# Shaping an antibody against an aphid chromo shadow domain protein

Our target was a chromo shadow domain-containing protein from Macrosiphum euphorbiae: MANIATPTTKSFYVFNGFEAGLKPRDIINLKNYNGQNYFLIKWWKTEDPTFVKTEVANARCPLLVCEFYQKHTVFKGATILSKGKRNLT

Our starting binder was this antibody Fv: VH: EVQLVESGGGLVQPGGSLRLSCAASGFTSSDYYMNWVRQAPGKGLEWVSYISSSGDEIYYADSVKGRFTISRDNAKNSLYLQMNSLRAEDTAVYYCARRRALYVDVDLENRPMYWGQGTLVTVSS VL: DIVMTQSPLSLPVTPGEPASISCRSSQSLVRFQGKSLLDWYLQKPGQSPQLLIYLGSNRASGVPDRFSGSGSGTDFTLKISRVEAEDVGVYYCMQSFALYTFGQGTRLEIK

A model of the two together, with the target as the first chain:
């Protein structure tokens, strides 16, 4: 399991809730920071979502990852266009 | 000037029902998780239930699950607790409390509960 | 469920002397870069609880600096360097890591 990487203090908070025993409820955003992708995960029984590296989420909650991409993928003829990436800077 | 005012407490027989209300003012309730916390006479604080800002996430303490229903009406800045099948051990002062929802892009800051003054529920034969 | 255990449950103190209250959780409350989701509340007689300390060690606005919180993870301490008469009441720790749980409370009294 990948360790939590802390980006700069001014951008967002990274916390691997899986290692703390939290159950993921939803993936609500995707952010790229310094070449690393993070999912914003809402956890059951908590008020605050946290960012988790995409490789961790891909391994630990693949169905939620698939659902996130399905909700944010736009198909146009033979072209696949991704959208819905907010707060990825 | 933030105010949380509970009402609807009173005396009720075991097995009865009671509906508590909490009127909120001085803040936008849709930015806040809302809570009920109770305190039996001479006892400590016990969290009862909370409801998310949009109302889509609700949790109950095991002691009340299946008997109590929390709800909110954000247009009226109001929180409710429907209490059914009341028992003597439900006798308590019931507090309404708010806690701010935190969203992305903001590091956690001070998010304490802000409490109302409470309403007394007495369950007695 | 996260269990919160306070000690002592009763704390008689001579005015002007220090007081210390312990709170222990059944699991780590660390979540925000070394900060623990642990608050301290004071309930004065006849009043609703009021915040003293948040995130383990931060004093809330208007709280005198004789109050301090320390600890992290599972073990937390609230200290009052010199107890005054206005400090009488019941002190609660509360975790907000997953749902909410209060400690049993510590009743501070002037003896």
């Amino acid at each position: 399991m990948a360790n939590i990487a802390t980006p700069t203090t001014k951008s967002f908070y990274v916390f691997n809730g899986f290692e703390a025993g939290l159950k993921p409820r939803d993936i609500i955003n995707l952010k790229n920071y310094n070449g690393q992708n993070y999912f914003l995960i809402k956890w059951w029984k908590t008020e605050d979502p946290t960012f988790v590296k995409t490789e961790v989420a891909n391994a630990r909650c693949p169905l939620l990852v698939c659902e996130f991409y399905q909700k944010h993928t736009v198909f146009k003829g033979a072209t696949i266009l991704s959208k819905g990436k907010r707060n990825l800077t | 000037e933030v105010q949380l005012v509970e009402s609807g407490g009173g005396l009720v027989q075991p097995g009865g029902s009671l509906r508590l209300s909490c009127a909120a003012s001085g803040f936008t309730s849709s930015d806040y998780y809302m809570n009920w916390v109770r305190q039996a006479p001479g006892k400590g604080l016990e969290w009862v239930s909370y409801i998310s800002s949009s109302g889509d996430e609700i949790y109950y303490a095991d002691s009340v699950k299946g008997r109590f229903t929390i709800s909110r009406d954000n247009a009226k800045n109001s929180l409710y607790l429907q209490m059914n099948s009341l028992r003597a051990e439900d006798t308590a002062v019931y507090y309404c409390a708010r806690r701010r929802a935190l969203y992305v892009d903001v590091d956690l800051e001070n998010r304490p509960m802000y409490w109302g003054q409470g309403t007394l529920v007495t369950v007695s034969s | 469920d996260i269990v919160m255990t306070q000690s002592p449950l009763s704390l008689p103190v001579t005015p002007g002397e220090p007081a210390s209250i312990s709170c222990r959780s059944s699991q780590s409350l660390v979540r925000f870069q070394g900060k623990s989701l642990l608050d301290w509340y004071l309930q004065k007689p006849g009043q609703s609880p009021q915040l003293l300390i948040y995130l383990g060690s931060n004093r809330a606005s208007g709280v005198p600096d004789r109050f301090s919180g320390s600890g992290s993870g599972t073990d937390f301490t609230l200290k009052i360097s010199r107890v005054e008469a206005e400090d009488v009441g019941v002190y609660y720790c509360m975790q907000s890591f997953a749902l909410y749980t209060f400690g049993q409370g510590t009743r501070l009294e002037i003896k």

Binder residues carry HC or LC, for heavy or light chain, and are numbered sequentially along each chain. Unprefixed residues belong to the target. Every structure and outcome here was computed, and none was tested by experiment.

Let's look at the site. A loop presented K45 and the acidic pair E47 and D48. To one side lay a largely hydrophobic patch of Y13, F15, A20 and L22, covered by the light chain. To the other, the basic R25 and K42 met acidic residues of CDR-H2.

## Around D48

Step 1 was HC V104G + LC F32Y, and the variant was predicted to bind the target better than the start. In CDR-L1, LC F32 had rested against Y13 and D48. Tyrosine kept that packing and added a hydrogen bond to D48, while LC R31 traded its hold on T46 and the D48 backbone for a D48 salt bridge. HC G104 merely grazed L40 and P49. The new hydroxyl plausibly helped, though neither change was tested alone. Both went forward as the running best.

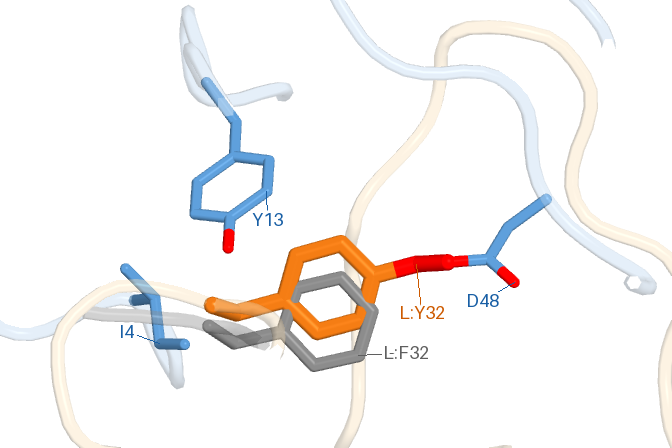
LC F32Y near Y13 and D48, with the old binder laid onto the new pose, the old side chain gray, the new one orange and target residues blue. Only one of the repeated predictions is pictured each time, with dashes for its possible hydrogen bonds; only those that persist from model to model count as bonds in the text.

Step 2 brought HC L102I + HC Y103D + LC R31L, and predicted affinity stood far below that of the running best. Leucine at LC 31 still lay against F15 but could not pair with the charge of D48. In CDR-H3, HC I102 loosened from D48 and HC D103 found no lasting partner. LC F97 also left F15 and A20, so the cost may have been shared between charge and packing.

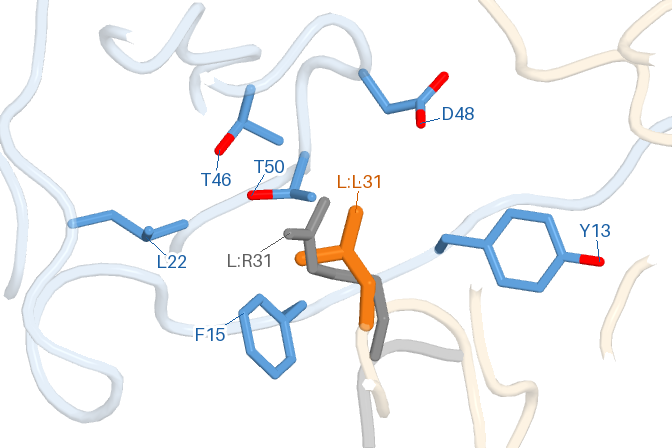
LC R31L among F15, D48 and T50.

## CDR-H2 and the K45 loop

Swapped into the running best at step 3, HC D56W + HC Y59N + HC L102R severely impaired modelled binding. HC D56 had formed a salt bridge with R25, HC Y59 had hydrogen-bonded to the K45 backbone, and HC L102 had leaned on D48. The variant could not be placed reliably, so we can only suspect that losing the charge and the tyrosine's reach mattered.

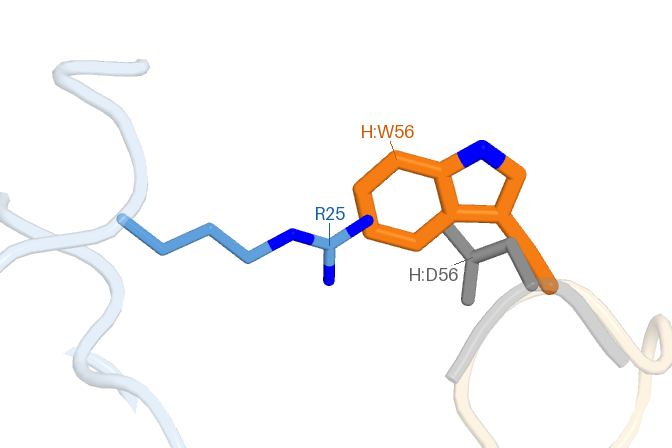
HC D56W beside R25, with the variant laid onto the earlier design's pose.

So, step 4, LC Y32V + LC L99Y + LC Y100F versus the running best: the variant was predicted to bind far more weakly. It removed the hydroxyls of LC Y32 and LC Y100, residues that had hydrogen-bonded to D48 and E47 respectively, and put a bulky ring where leucine had fitted against K45. Any of these could have hurt, and no trustworthy pose emerged to tell us which.

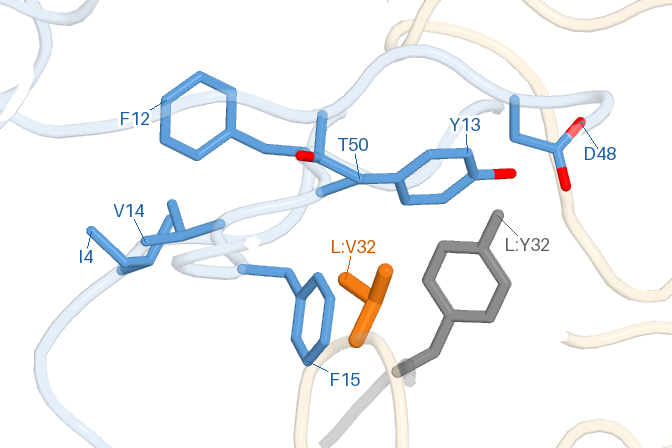
LC Y32V with Y13, F15 and D48.

Once HC Y59N + HC L102A + HC G104A was introduced at step 5, the computed interaction weakened greatly. The short asparagine hardly reached K45 and lost the tyrosine's hydrogen bond to its backbone. HC A102 met P49 instead of D48, and HC A104 met N29. The binder shifted, giving up salt bridges to K42 and D48 and packing on L22. HC Y59N had again accompanied a large loss, which suggests that the tyrosine was an anchor.

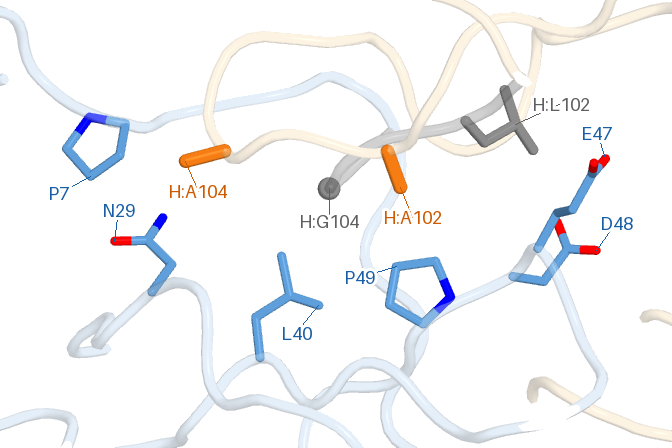
HC L102A + HC G104A near N29, D48 and P49.

## The light-chain loops

At step 6, HC L108I + LC R31Y made the binder far inferior to the running best in predicted binding. The tyrosine lay against F15, D48 and T50 and hydrogen-bonded to the D48 backbone, while HC I108 newly reached Y13. The arginine's salt bridge to D48 was gone, however. Perhaps it mattered in this setting, where nothing replaced it.

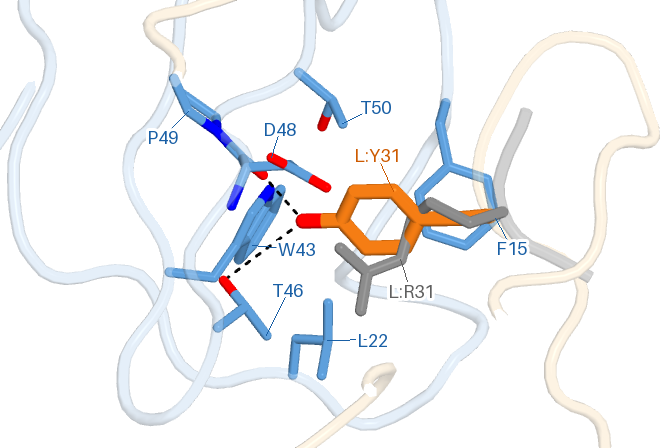
LC R31Y among F15, D48, P49 and T50.

The step 7 variant, LC Q33K + LC G34F + LC L99Q, was predicted to bind much worse. LC Q33 had only brushed F12 and Y13, and LC G34 had no regular partner, whereas LC L99 had held K45 through packing and a backbone-to-backbone hydrogen bond. Replacing glycine can strain a loop, and glutamine is less hydrophobic than leucine, but without a dependable pose these remain guesses.

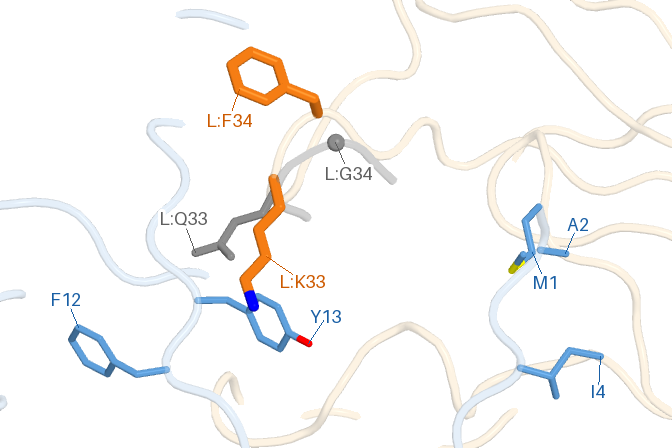
LC Q33K + LC G34F near F12 and Y13.

Expected affinity after step 8, LC Q33Y + LC F97V, stood far below that of the running best. LC Q33 had been peripheral, but LC F97, in CDR-L3, had spanned F15, A20 and L22. Valine was probably too small to cover that surface, although the variant's placement was too uncertain to confirm it.

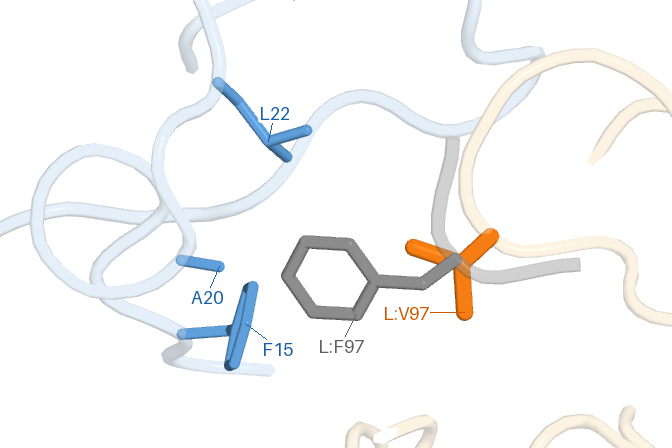
LC F97V facing F15, A20 and L22.

In step 9, swapping in HC E109D + LC K35I + LC L99A sharply impaired predicted binding. Of the original residues, only LC L99 had steadily touched the target. Alanine could in principle keep its backbone bond, but would offer K45 little to lean on. No reliable pose was found, as with the other replacements of this leucine, each made alongside other changes.

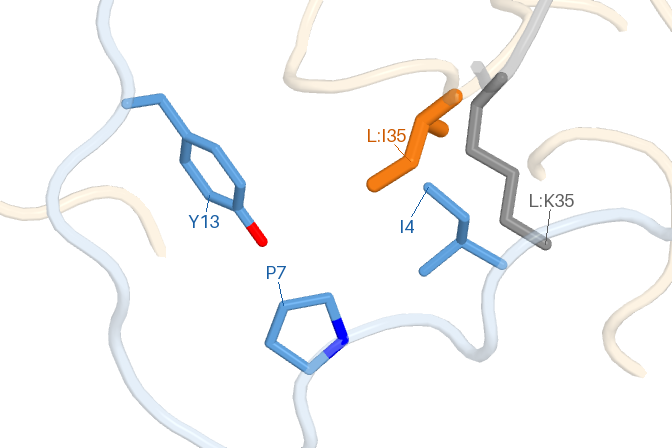
LC K35I with I4, P7 and Y13.

## The acidic pair, E47 and D48

So, step 10, HC R111H + LC R31Y + LC Y100K versus the running best: the variant was predicted to bind tighter. HC 111 gave up its salt bridge to E47, but lysine at LC 100 supplied one where tyrosine had offered a hydrogen bond. Likewise, LC 31 gave up its bridge to D48, and HC R99 gained one. LC Y31 settled against D48 and T50 and bonded to the P49 backbone, though LC Y32 lost its bond to D48.

Remember that LC R31Y was also in step 6. The difference may be that both acids now kept a positive partner. All three changes joined the running best.

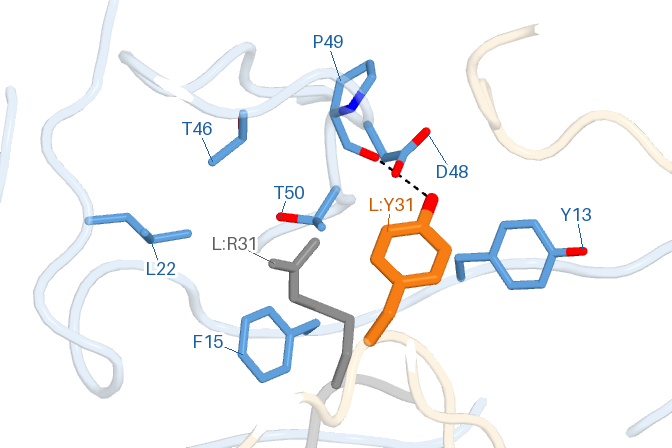
LC R31Y beside D48, P49 and T50.

Once HC Y50E + LC Y31W was introduced at step 11, the modelled interaction weakened. Tryptophan spread onto F15, L22 and T46, but glutamate put a negative charge next to E47, where HC Y50 had packed. The pose moved and HC R99 lost its bridge to D48. Repulsion plausibly outweighed the broader packing.

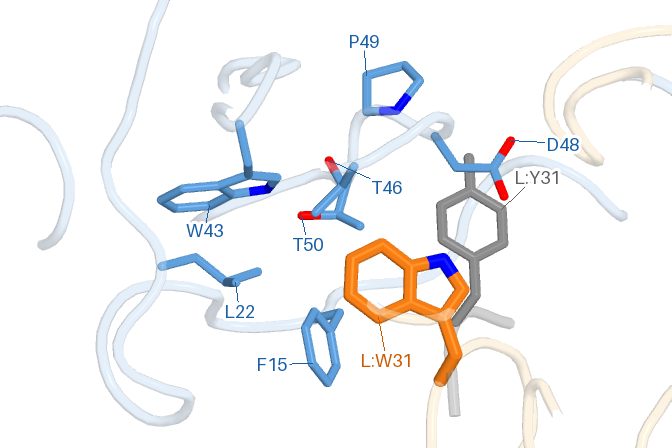
LC Y31W among F15, L22, T46, D48 and T50.

At step 12, HC R99W + HC L108V + LC Y32I left the binder far inferior to the running best in computed binding. HC R99 had bridged both E47 and D48, while the uncharged tryptophan scarcely met E47. LC I32 kept contact with Y13, HC V108 lost a faint one, and in the shifted pose HC Y59 lost its bond to K45. The missing positive charge seems the likeliest cause.

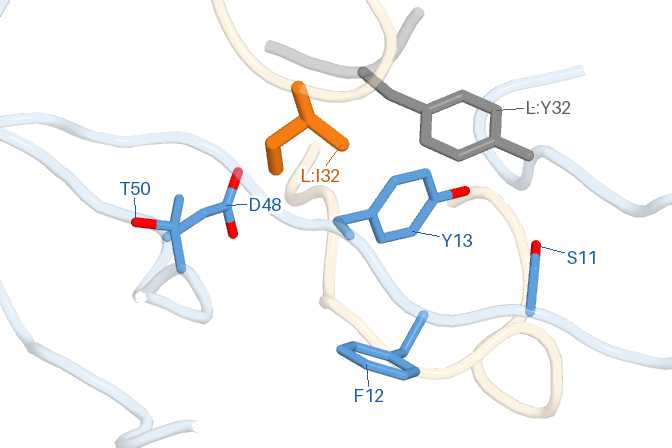
LC Y32I near Y13, D48 and T50.

## CDR-H3 and the hydrophobic patch

The step 13 variant, HC Y103T + HC E109G + LC A98M, was predicted to bind better. LC A98 had hardly reached K45, whereas the long, flexible methionine lay against both K45 and L22. Threonine gave up the packing of HC Y103 on I28 and P49, and HC 109 had no steady contact before or after. As the binder moved, HC V106 met Y13 and HC N110 met E47. Added hydrophobic contact, a resettled CDR-H3 or both may have helped, and this became the running best.

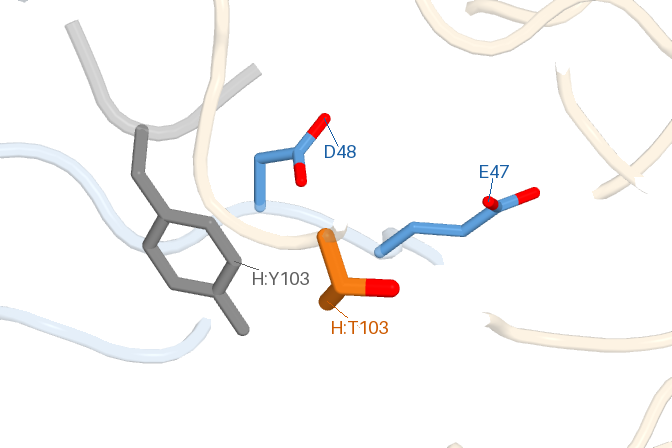
HC Y103T near E47 and D48, with the old binder laid onto the new pose.

Predicted affinity after step 14, HC D105G + LC Y32S + LC F97L, fell far below that of the running best. HC 105 stayed marginal. In a shifted pose, serine still touched Y13 but exchanged packing on V14 for a bond to its backbone. LC 97 left A20 and L22 for F15 and a backbone bond to T46. The new hydrogen bonds apparently could not make up for the aromatic rings.

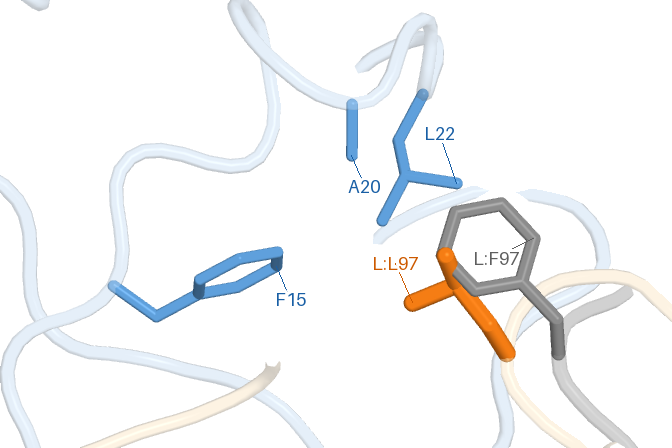
LC F97L with F15, A20 and L22.

Swapped in at step 15, HC D105G + HC N110S did not appreciably alter predicted binding. The pose moved, and both the light touch of HC D105 on Y13 and D48 and the packing of HC N110 on E47 disappeared. Those contacts thus looked dispensable, which points to the light-chain changes as the trouble in step 14. The running best stayed as it was.

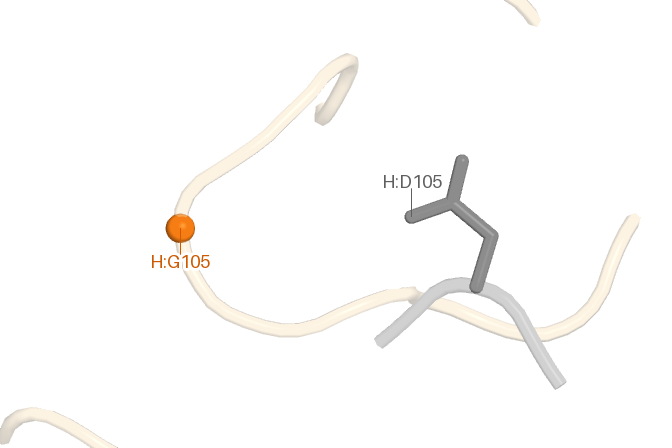
HC D105G, with the old binder laid onto the new pose and no target residue close enough to draw.

So, step 16, HC Y50N + HC D107S + LC Y31N versus the running best: the variant was expected to bind far more weakly. HC Y50 had packed against E47 and bonded to the K45 backbone, while asparagine offered only a hydrogen bond to E47. Serine lost the hold of HC D107 on Y13. LC N31 just skimmed F15 and D48, without the tyrosine's bond to the D48 backbone, and the pose shifted. The smaller side chains probably left too much surface uncovered.

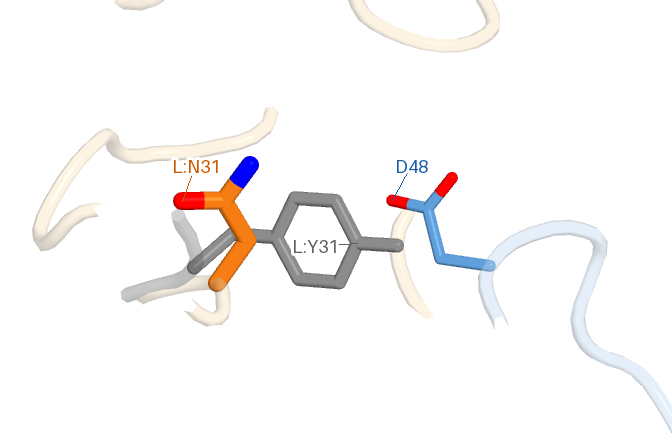
LC Y31N beside D48, with the old binder laid onto the new pose.

## The whole interface

The overall best came from step 13 and was predicted to bind far better than the start, with a confidently modelled interface. It combined the changes from steps 1, 10 and 13: VH: EVQLVESGGGLVQPGGSLRLSCAASGFTSSDYYMNWVRQAPGKGLEWVSYISSSGDEIYYADSVKGRFTISRDNAKNSLYLQMNSLRAEDTAVYYCARRRALTGDVDLGNHPMYWGQGTLVTVSS VL: DIVMTQSPLSLPVTPGEPASISCRSSQSLVYYQGKSLLDWYLQKPGQSPQLLIYLGSNRASGVPDRFSGSGSGTDFTLKISRVEAEDVGVYYCMQSFMLKTFGQGTRLEIK

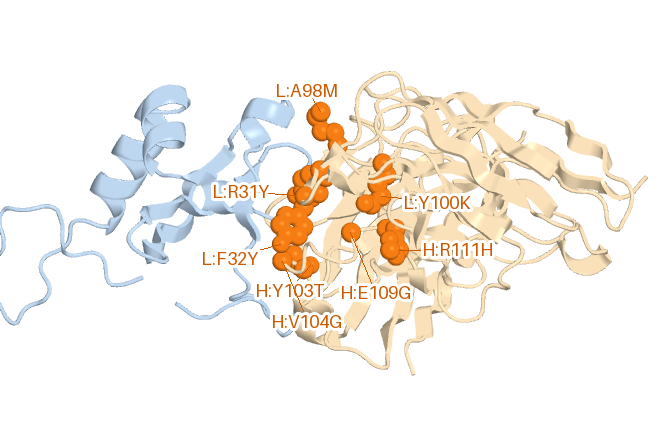
The final complex, with the target pale blue, the binder pale orange and side chains that differ from the start as orange spheres.

What, then, did this target want? Changes always came in groups, so our reading of each position is an inference. The predictions favored positive partners for E47 and D48, supplied by HC R99 and LC K100, while the acidic HC E57 faced K42. Along the K45 loop, they favored tyrosines that could both pack and bond to the backbone, at HC 33, HC 50 and HC 59, together with leucine at LC 99.

Over the hydrophobic patch, they favored substantial side chains: LC Y31 on F15, LC Y32 on Y13 and V14, LC F97 on A20 and L22, and LC M98 between L22 and K45. HC V106 and HC D107 added to the hold on Y13.

They argued against placing an acid beside E47, removing a positive partner of the acidic pair without a substitute, and shrinking the aromatic residues that covered the patch and the K45 loop.